# Fitting a minibinder to a bacterial Gfo/Idh/MocA-like oxidoreductase

Target, a bacterial Gfo/Idh/MocA-like oxidoreductase N-terminal domain-containing protein: MHVLLIGLGNMGKKYLRKIKELGLNPVICDIDPEKANVCNECPFYCHIGDIKEEVQKVIIAVDPKDHVRLAKEFLEKGIPVLLEKPPALTSKEFEEIVENPNLEISEIELYSEAVKNFPTDVEPEEIVIERLNKGSGYINPLWDLAWHDLYVLQYLFGDVEAEEVNRKNGIWEIKGKVKNVPFTLRVAWNYPEEQKRVWRIKTKKGEILMDFIKEELAYGNYKRQRLYGDKLGEMVRDFLSGVRREGSTRRALNNLRILESLKI

Starting minibinder, 87 residues: MREEIMKLKREFLEVLEEVERAFDRWKRSGSPEDRAEFLRLLRKLSRYYDKLADALEWLDDNNEDMDLEEVLRKALMRTNKYYMHRN

This is the structural model for those sequences.
Amino acid sequence: MHVLLIGLGNMGKKYLRKIKELGLNPVICDIDPEKANVCNECPFYCHIGDIKEEVQKVIIAVDPKDHVRLAKEFLEKGIPVLLEKPPALTSKEFEEIVENPNLEISEIELYSEAVKNFPTDVEPEEIVIERLNKGSGYINPLWDLAWHDLYVLQYLFGDVEAEEVNRKNGIWEIKGKVKNVPFTLRVAWNYPEEQKRVWRIKTKKGEILMDFIKEELAYGNYKRQRLYGDKLGEMVRDFLSGVRREGSTRRALNNLRILESLKI
Amino acid sequence: MREEIMKLKREFLEVLEEVERAFDRWKRSGSPEDRAEFLRLLRKLSRYYDKLADALEWLDDNNEDMDLEEVLRKALMRTNKYYMHRN
Repeated sequence: MHVLLIGLGNMGKKYLRKIKELGLNPVICDIDPEKANVCNECPFYCHIGDIKEEVQKVIIAVDPKDHVRLAKEFLEKGIPVLLEKPPALTSKEFEEIVENPNLEISEIELYSEAVKNFPTDVEPEEIVIERLNKGSGYINPLWDLAWHDLYVLQYLFGDVEAEEVNRKNGIWEIKGKVKNVPFTLRVAWNYPEEQKRVWRIKTKKGEILMDFIKEELAYGNYKRQRLYGDKLGEMVRDFLSGVRREGSTRRALNNLRILESLKI
Repeated sequence: MREEIMKLKREFLEVLEEVERAFDRWKRSGSPEDRAEFLRLLRKLSRYYDKLADALEWLDDNNEDMDLEEVLRKALMRTNKYYMHRN
């Protein structure tokens, strides 16, 4: 199997590690020729037009401004593409490829234990979400952090609408609804207190607690479980083996539209 | 922060090796005394979990050291098989 990895930035190097752990040497494409030294046993090209191998799967982790252009090259040939988030800088640009059945958008939180083990038949009444990171980031927390939770809300419950956004003391807060259920989502970089990535979901049967740092899920009479997995490795394995998450492109398109609509 | 995480890693791995040896001893002997020692060491190990989980997510977010990130991830995954024995 010839897997093409486009982009050897920080995320690309993480993908490379996981591909190699599966016993594969990917074909690598990066415009920086110095990146050839990262994997001596991997075929390396600076331009996609120079690739000699007949690739069967493509993973793209470059600057988002190049995502749609590069993805189109392979999608037009019927080749499956796993594209890093955000898939584009605008929803209008992403619409050019959103309907392609071979496109999947990366979302690591689908591989979190709380999401993988989330109970069926949940009827939420209210959802409160915090993703408060101690580290620093260069990208607006709405795009860099809230992206994940908006995506997971859609994955678990359906259509999401954002109604307002506020910023206070470095914390961004989105209020909205997922299928008429109110949610509050708070995100921050450089959070001065204990780091949090938690969901609290109120239901008639009690509260569901999800902890994405501790890998825990608690509800009703069920025991809290703490299990650590290799989320990126699992995602790469699924993509390369042909396991797909339906609706990935539609959730990403809706995320782009939500974030574009927020007046900040 | 990296130096703090390196120290935390060393301490955690030392206790984890003790836990692994105690678990193997108990599974061979079946004795209540060996089980008690395993559980004592597992409680000692558990004091590290929250800090390591935080450290792992911080490293992942900041891309400070991919090798350290992977070592911590694998160390946490090694605890999975003992976690269900915690009462």

## The site

The target offers a surface rich in positive charge. One of its helices presents Lys13, Lys14, Arg17 and Lys18, a strand presents Arg197 near Asn133 and Ile213, and a stretch from Arg226 to Asp230 includes the nonpolar surfaces of Leu227 and Tyr228. The binder covers these with helix 2, helix 3 and the loop between them.

All structures and binding effects here are computed, not measured. Each candidate is made from, and compared with, the current lead, which at first is the starting design.

## The binder's loop and its flanking helices

The first candidate changes Trp58 to Gln and Asp61 to Glu, and scores far below the current lead. In helix 2, Trp58 only brushes target Gly135 and Gln195, whereas Asp61 hydrogen-bonds to target Asn133, rests on Trp189 and forms a salt bridge with Arg197. The candidate cannot be placed reliably on the target, so its contacts cannot show which mutation is responsible.

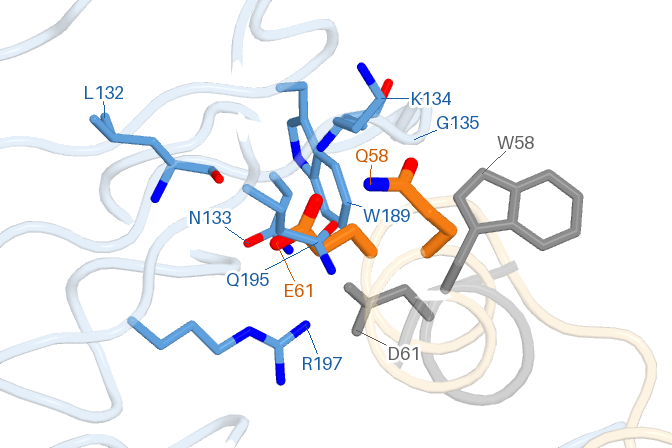
Asp61 to Glu and Trp58 to Gln are overlaid on the earlier pose near target Asn133, Gln195 and Arg197, with old side chains gray, new ones orange and target residues blue. Each close-up shows one of several predicted models, with close polar atoms joined by dashes; the text counts only contacts that most of the models share.

Asn62 to Ser with Asp67 to Trp ranks much lower. Asn62, at the end of helix 2, grazes target Gly135 and Ser136, and Asp67 in helix 3 pairs with target Arg17. Tryptophan cannot keep that salt bridge, but with no dependable model of the complex, the cause of the drop stays open.

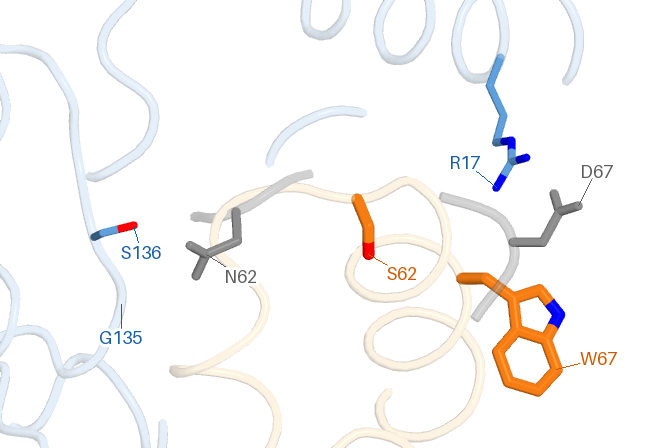
Asn62 to Ser and Asp67 to Trp are overlaid on the earlier pose beside target Arg17, Gly135 and Ser136.

With Asn63 to Gly and Met77 to Glu, predicted binding is far weaker. In the loop, Asn63 lies against target Asn10 and hydrogen-bonds to Lys14; glycine keeps only a faint touch on Asn10. In helix 3, Met77 covers target Tyr228, Gly229 and Asp230, while glutamate retains just Tyr228. A looser loop and an acid placed near target Asp230 are both plausible costs.

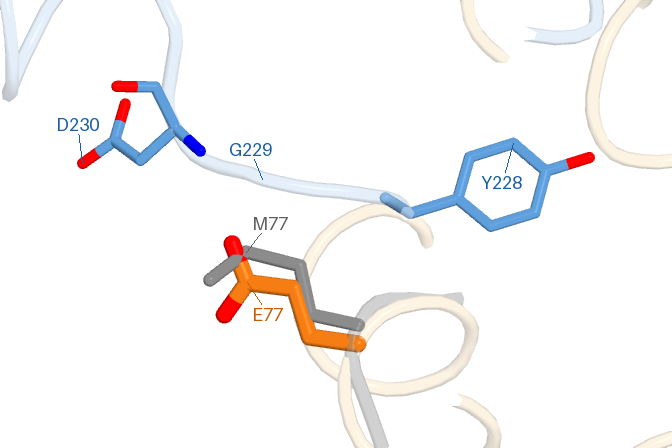
Met77 to Glu is shown with target Tyr228, Gly229 and Asp230.

Changing Asp54 to Asn and Leu76 to Pro puts the candidate far below the current lead. Asp54 in helix 2 sits near the like charge of target Glu194, and Leu76 in helix 3 leans on target Tyr228. No clear binding mode emerges. Proline, which lacks the backbone NH that a helix relies on, is the likelier culprit, although the pair does not isolate it.

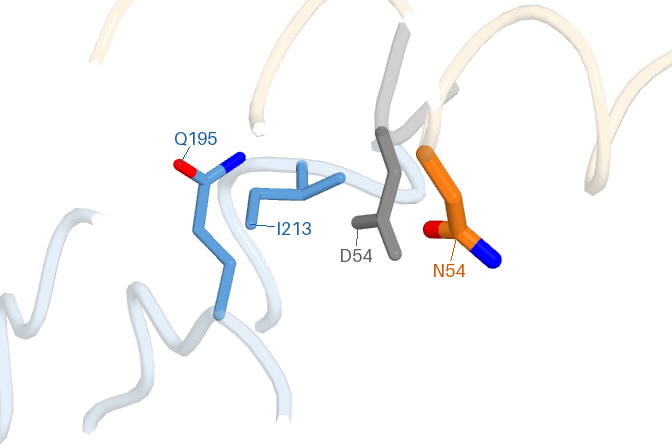
Asp54 to Asn is overlaid on the earlier pose near target Gln195 and Ile213.

The combination of Asp61 to Glu and Asn63 to Leu also ranks much lower, and its placement is uncertain. Glutamate preserves the charge facing target Arg197, but a leucine side chain cannot replace the hydrogen bond from Asn63 to target Lys14. Together with the glycine candidate, this suggests that the loop benefits from a polar side chain here.

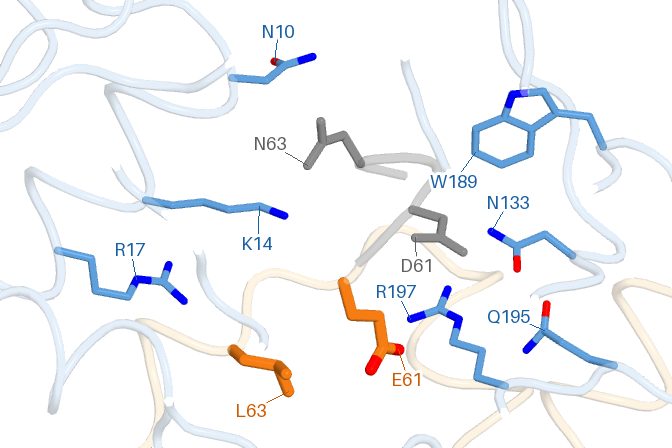
Asp61 to Glu and Asn63 to Leu are overlaid on the earlier pose with target Asn10, Lys14, Asn133 and Arg197.

Met77 to Arg with Tyr83 to Met gives much weaker predicted binding. Arginine still covers target Tyr228, Gly229 and Asp230, but brings positive charge close to target Lys18. Farther along helix 3, Met83 loses the light touch of Tyr83 on target Arg226. Binder Asp60 also loses its backbone hydrogen bond to target Lys14. These costs apparently outweigh the relief of like-charge contacts at binder Glu70 and Arg73.

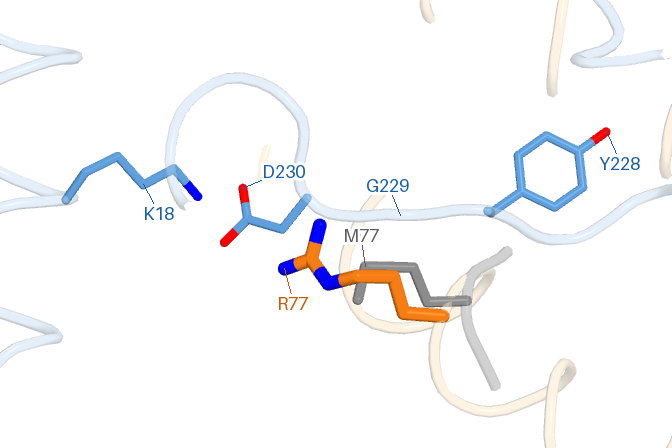
Met77 to Arg appears with target Lys18, Tyr228, Gly229 and Asp230.

## The target's Arg197 patch and basic helix

A candidate carrying Glu57 to Gln and Trp58 to Tyr scores far below the current lead. Glu57 in helix 2 lies against target Ile213 and Arg197 and forms a salt bridge with the latter. Neither new side chain can be located with confidence. Both candidates that replace Trp58 fare badly, so its large ring may matter more than its slight target contacts imply.

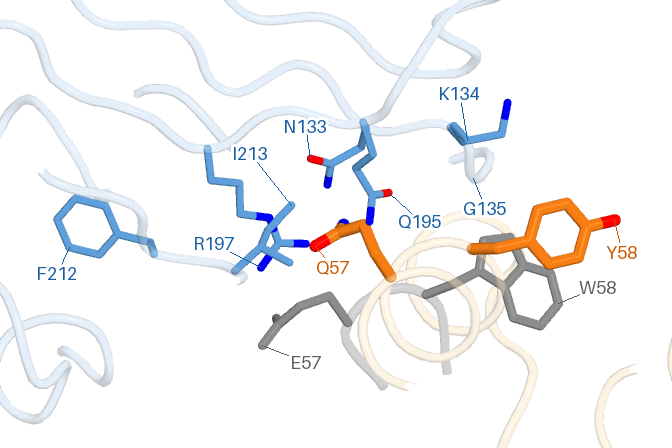
Glu57 to Gln and Trp58 to Tyr are overlaid on the earlier pose near target Gly135, Gln195, Arg197 and Ile213.

Predicted binding is again far weaker with Asp61 to Gln and Arg73 to Asp, and no trustworthy complex results. Glutamine removes a charge that pairs with target Arg197. In helix 3, Arg73 lies near target Lys18 and against Asp230, so reversing its charge may simply trade one repulsion for another.

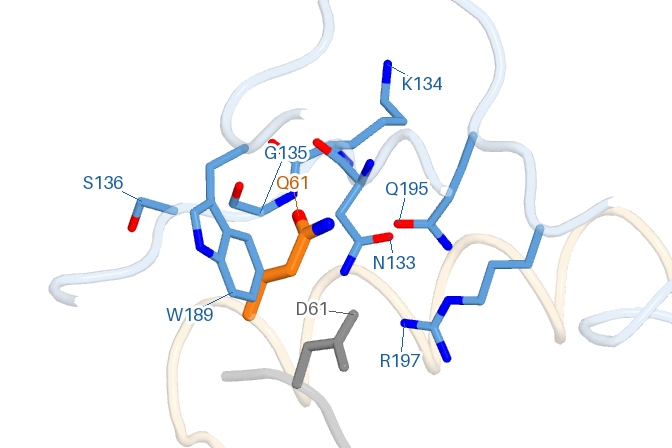
Asp61 to Gln is overlaid on the earlier pose beside target Asn133, Trp189 and Arg197.

Met66 to Glu with Leu76 to Ile ranks far lower. Early in helix 3, Met66 spreads across target Lys13, Lys14 and Arg17. An acid might seem suited to these neighbors, but their long hydrocarbon stems may favor methionine. Isoleucine, branched close to the backbone, may also fit target Tyr228 less well than Leu76. The modelled complex is too uncertain to settle either idea.

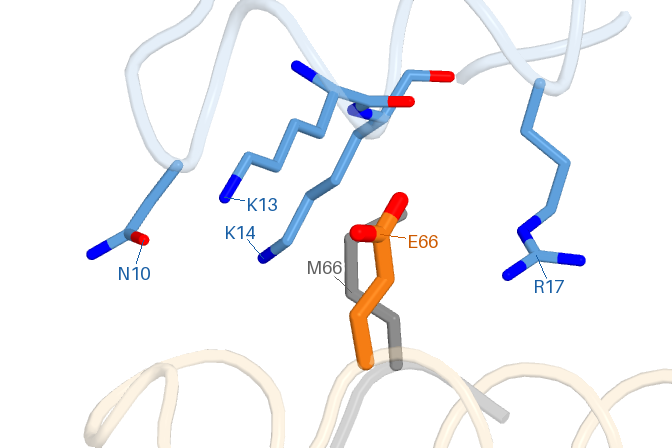
Met66 to Glu is shown with target Asn10, Lys13, Lys14 and Arg17.

Glu57 to Gln with Arg86 to Lys scores above the current lead. Gln57 stays against target Arg197 and Ile213, replacing the salt bridge to Arg197 with a hydrogen bond, so a charge is evidently dispensable here. Position 86, in the binder's tail, makes no lasting contact before or after, and binder Asp61 loses its hydrogen bond to target Asn133. The contacts do not explain the gain, but the result points to Trp58 to Tyr as the likely liability in the earlier pairing. Both new mutations are carried forward.

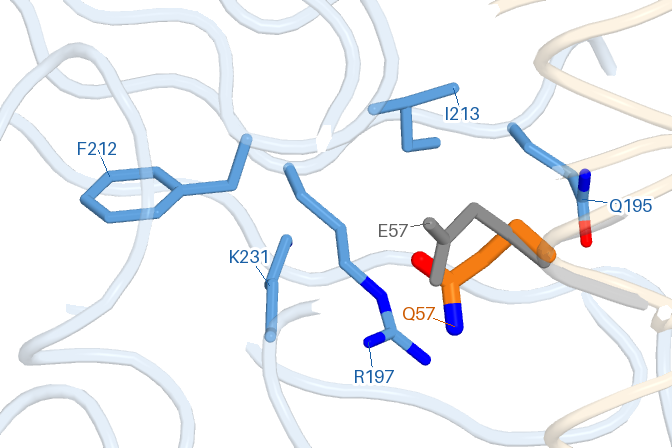
Glu57 to Gln appears with target Gln195, Arg197 and Ile213.

On this new lead, Met66 to Leu and Asn80 to Val make predicted binding much weaker, leaving no well-defined complex. Leucine is hydrophobic but less supple than methionine, and may follow the target's basic helix poorly. In helix 3, Asn80 rests on target Leu227 and hydrogen-bonds to the backbone of Tyr228, a bond that valine's side chain cannot make.

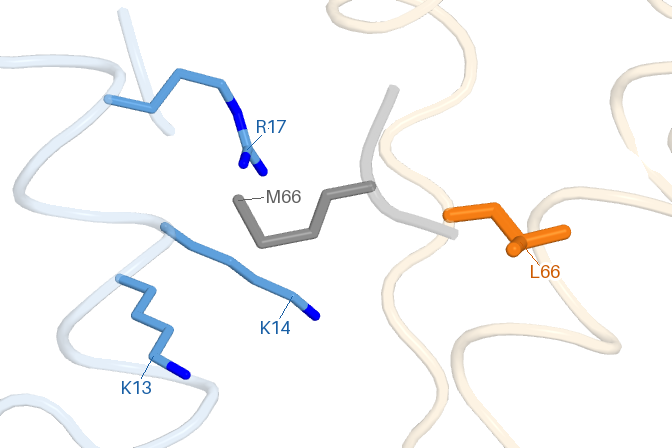
Met66 to Leu is shown beside target Lys13, Lys14 and Arg17.

## The binder's helical face and its edges

The candidate with Asp54 to Thr and Leu76 to Met ranks far below the current lead. Threonine escapes the like charge of target Glu194, but loses the backbone hydrogen bond that Asp54 now makes to target Gln195, only skimming that residue and Ile213. Met76 stays on target Tyr228, joined by binder Leu56, while binder Asp50 loses its salt bridge to target Arg226. The lost polar contacts along helix 2 may account for the drop.

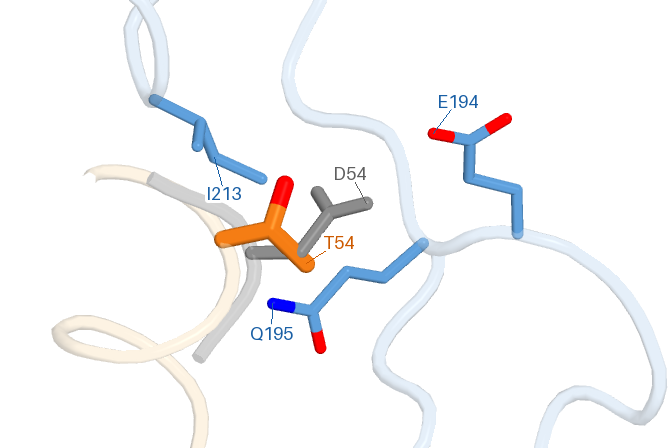
Asp54 to Thr appears with target Glu194, Gln195 and Ile213.

Asp61 to Glu with Asp67 to Trp ranks higher and becomes the current lead. The longer Glu61 keeps target Trp189 and Arg197 and restores the hydrogen bond to Asn133. Trp67 gives up the salt bridge with target Arg17 and hardly meets it. Elsewhere, binder Tyr49 gains packing and a hydrogen bond at target Lys214, and binder Asp54 adds a hydrogen bond to target Gln195. Both mutations appeared in much poorer candidates, so their effect seems to depend on the accompanying residues, perhaps including Gln57.

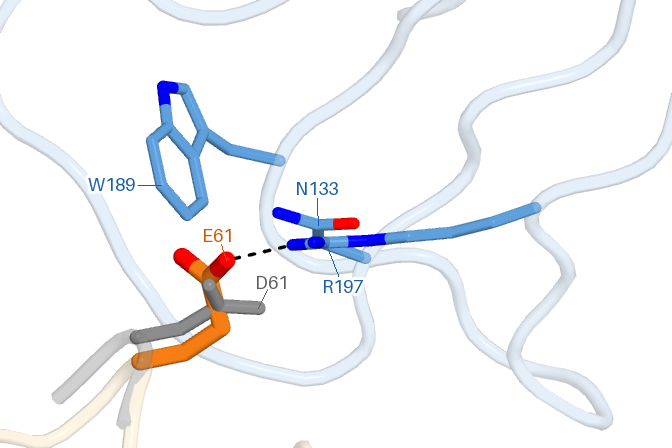
Asp61 to Glu is shown with target Asn133, Trp189 and Arg197.

Asn63 to Gly with Asn80 to Ser scores far below the current lead and cannot be positioned reliably. Glycine removes the side chain that meets target Asn10 and Lys14. Serine remains polar, but may be too short to reproduce the packing of Asn80 on target Leu227 and Tyr228 or its hydrogen bond to the Tyr228 backbone.

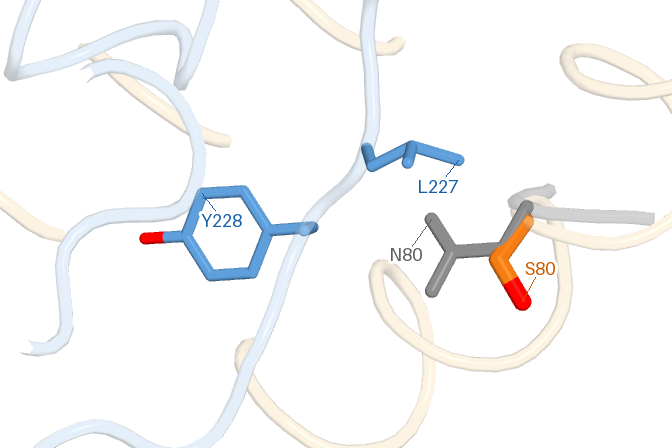
Asn80 to Ser is overlaid on the earlier pose beside target Leu227 and Tyr228.

With Tyr49 to Gln and Gln57 to Tyr, predicted binding is weaker. Tyr57 keeps target Arg197 and Ile213 and adds contacts with Asn133 and Gln195. Earlier in helix 2, however, Gln49 retains only target Arg226, losing the packing on Lys214 and the hydrogen bond to its backbone. Binder Leu56 also loses a contact with target Tyr228. These losses may outweigh the extra contacts at position 57.

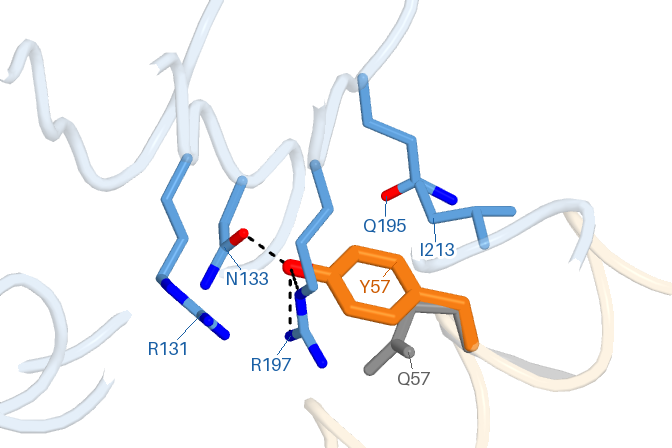
Gln57 to Tyr appears with target Asn133, Gln195, Arg197 and Ile213.

Changing Asp60 to Ser and Glu69 to Tyr yields a candidate that ranks much lower. Asp60 in helix 2 holds target Lys14 through a salt bridge and a backbone hydrogen bond, while Glu69 in helix 3 only just reaches it in the current lead. The new arrangement is unresolved, but removing both acids around this lysine is a plausible cause.

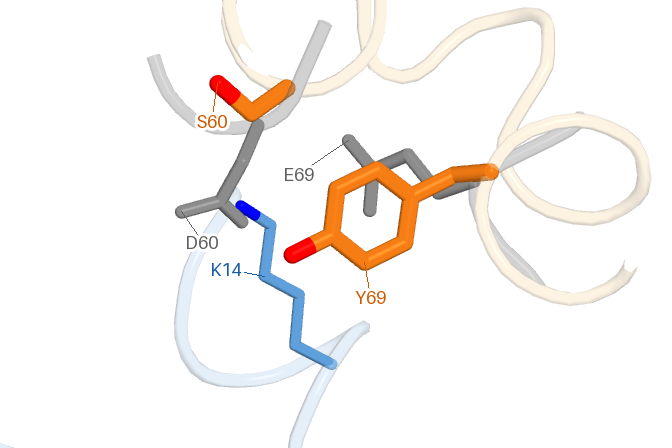
Asp60 to Ser and Glu69 to Tyr are overlaid on the earlier pose around target Lys14.

Arg43 to Glu with Lys86 to Arg scores above the current lead, and both mutations are kept. Position 43 in helix 2 has no persistent target contact in either form. Unlike the lysine, Arg86 forms a salt bridge with target Glu216, despite lying near Arg224 and Arg226. Binder Tyr83 gains a hydrogen bond to target Arg226, and binder Asn87 to the backbone of target Arg224. Arg86 made no such bridge in the starting design, so it cannot simply take the credit; Glu43 may help by making the binder more negative toward a basic site.

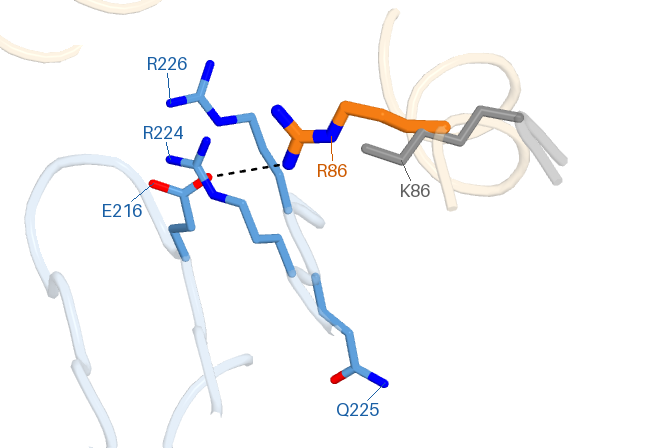
Lys86 to Arg is shown with target Glu216, Arg224 and Arg226.

## The whole interface

This last candidate is the best overall: MREEIMKLKREFLEVLEEVERAFDRWKRSGSPEDRAEFLRLLEKLSRYYDKLADALQWLDENNEDMWLEEVLRKALMRTNKYYMHRN

It ranks far above the start, and its interface is predicted with confidence. It carries Arg43 to Glu, Glu57 to Gln, Asp61 to Glu and Asp67 to Trp, with position 86 back to arginine.

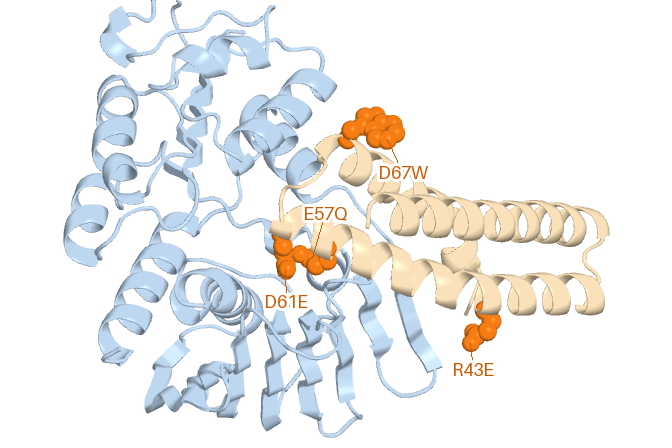
The final complex shows the target in pale blue, the binder in pale orange and the side chains that differ from the start as orange spheres.

Because the mutations come in pairs, preferences at single positions are inferences. The predictions favor acids facing the target's bases: binder Asp50 at Lys214 and Arg226, Asp60 and Glu69 at Lys14, and Glu70 at Lys18. At target Arg197 they favor a neutral Gln57 together with an acidic Glu61 long enough to reach target Asn133.

They also favor nonpolar packing, with binder Tyr49 on target Lys214 and Arg226, Ala53 on target Ile213, Met66 along the target's basic helix, and Leu56, Leu76 and Met77 around target Tyr228. The binder's Asp54, Asn63 and Asn80 supply short polar side chains for hydrogen bonds, while its Tyr83, Arg86 and Asn87 extend the interface onto the target's strands.

In the binder, the predictions argue against replacing Trp58, Asn63, Met66 or Asn80, putting either charge at position 77, introducing proline into helix 3, or stripping away the acids that surround target Lys14.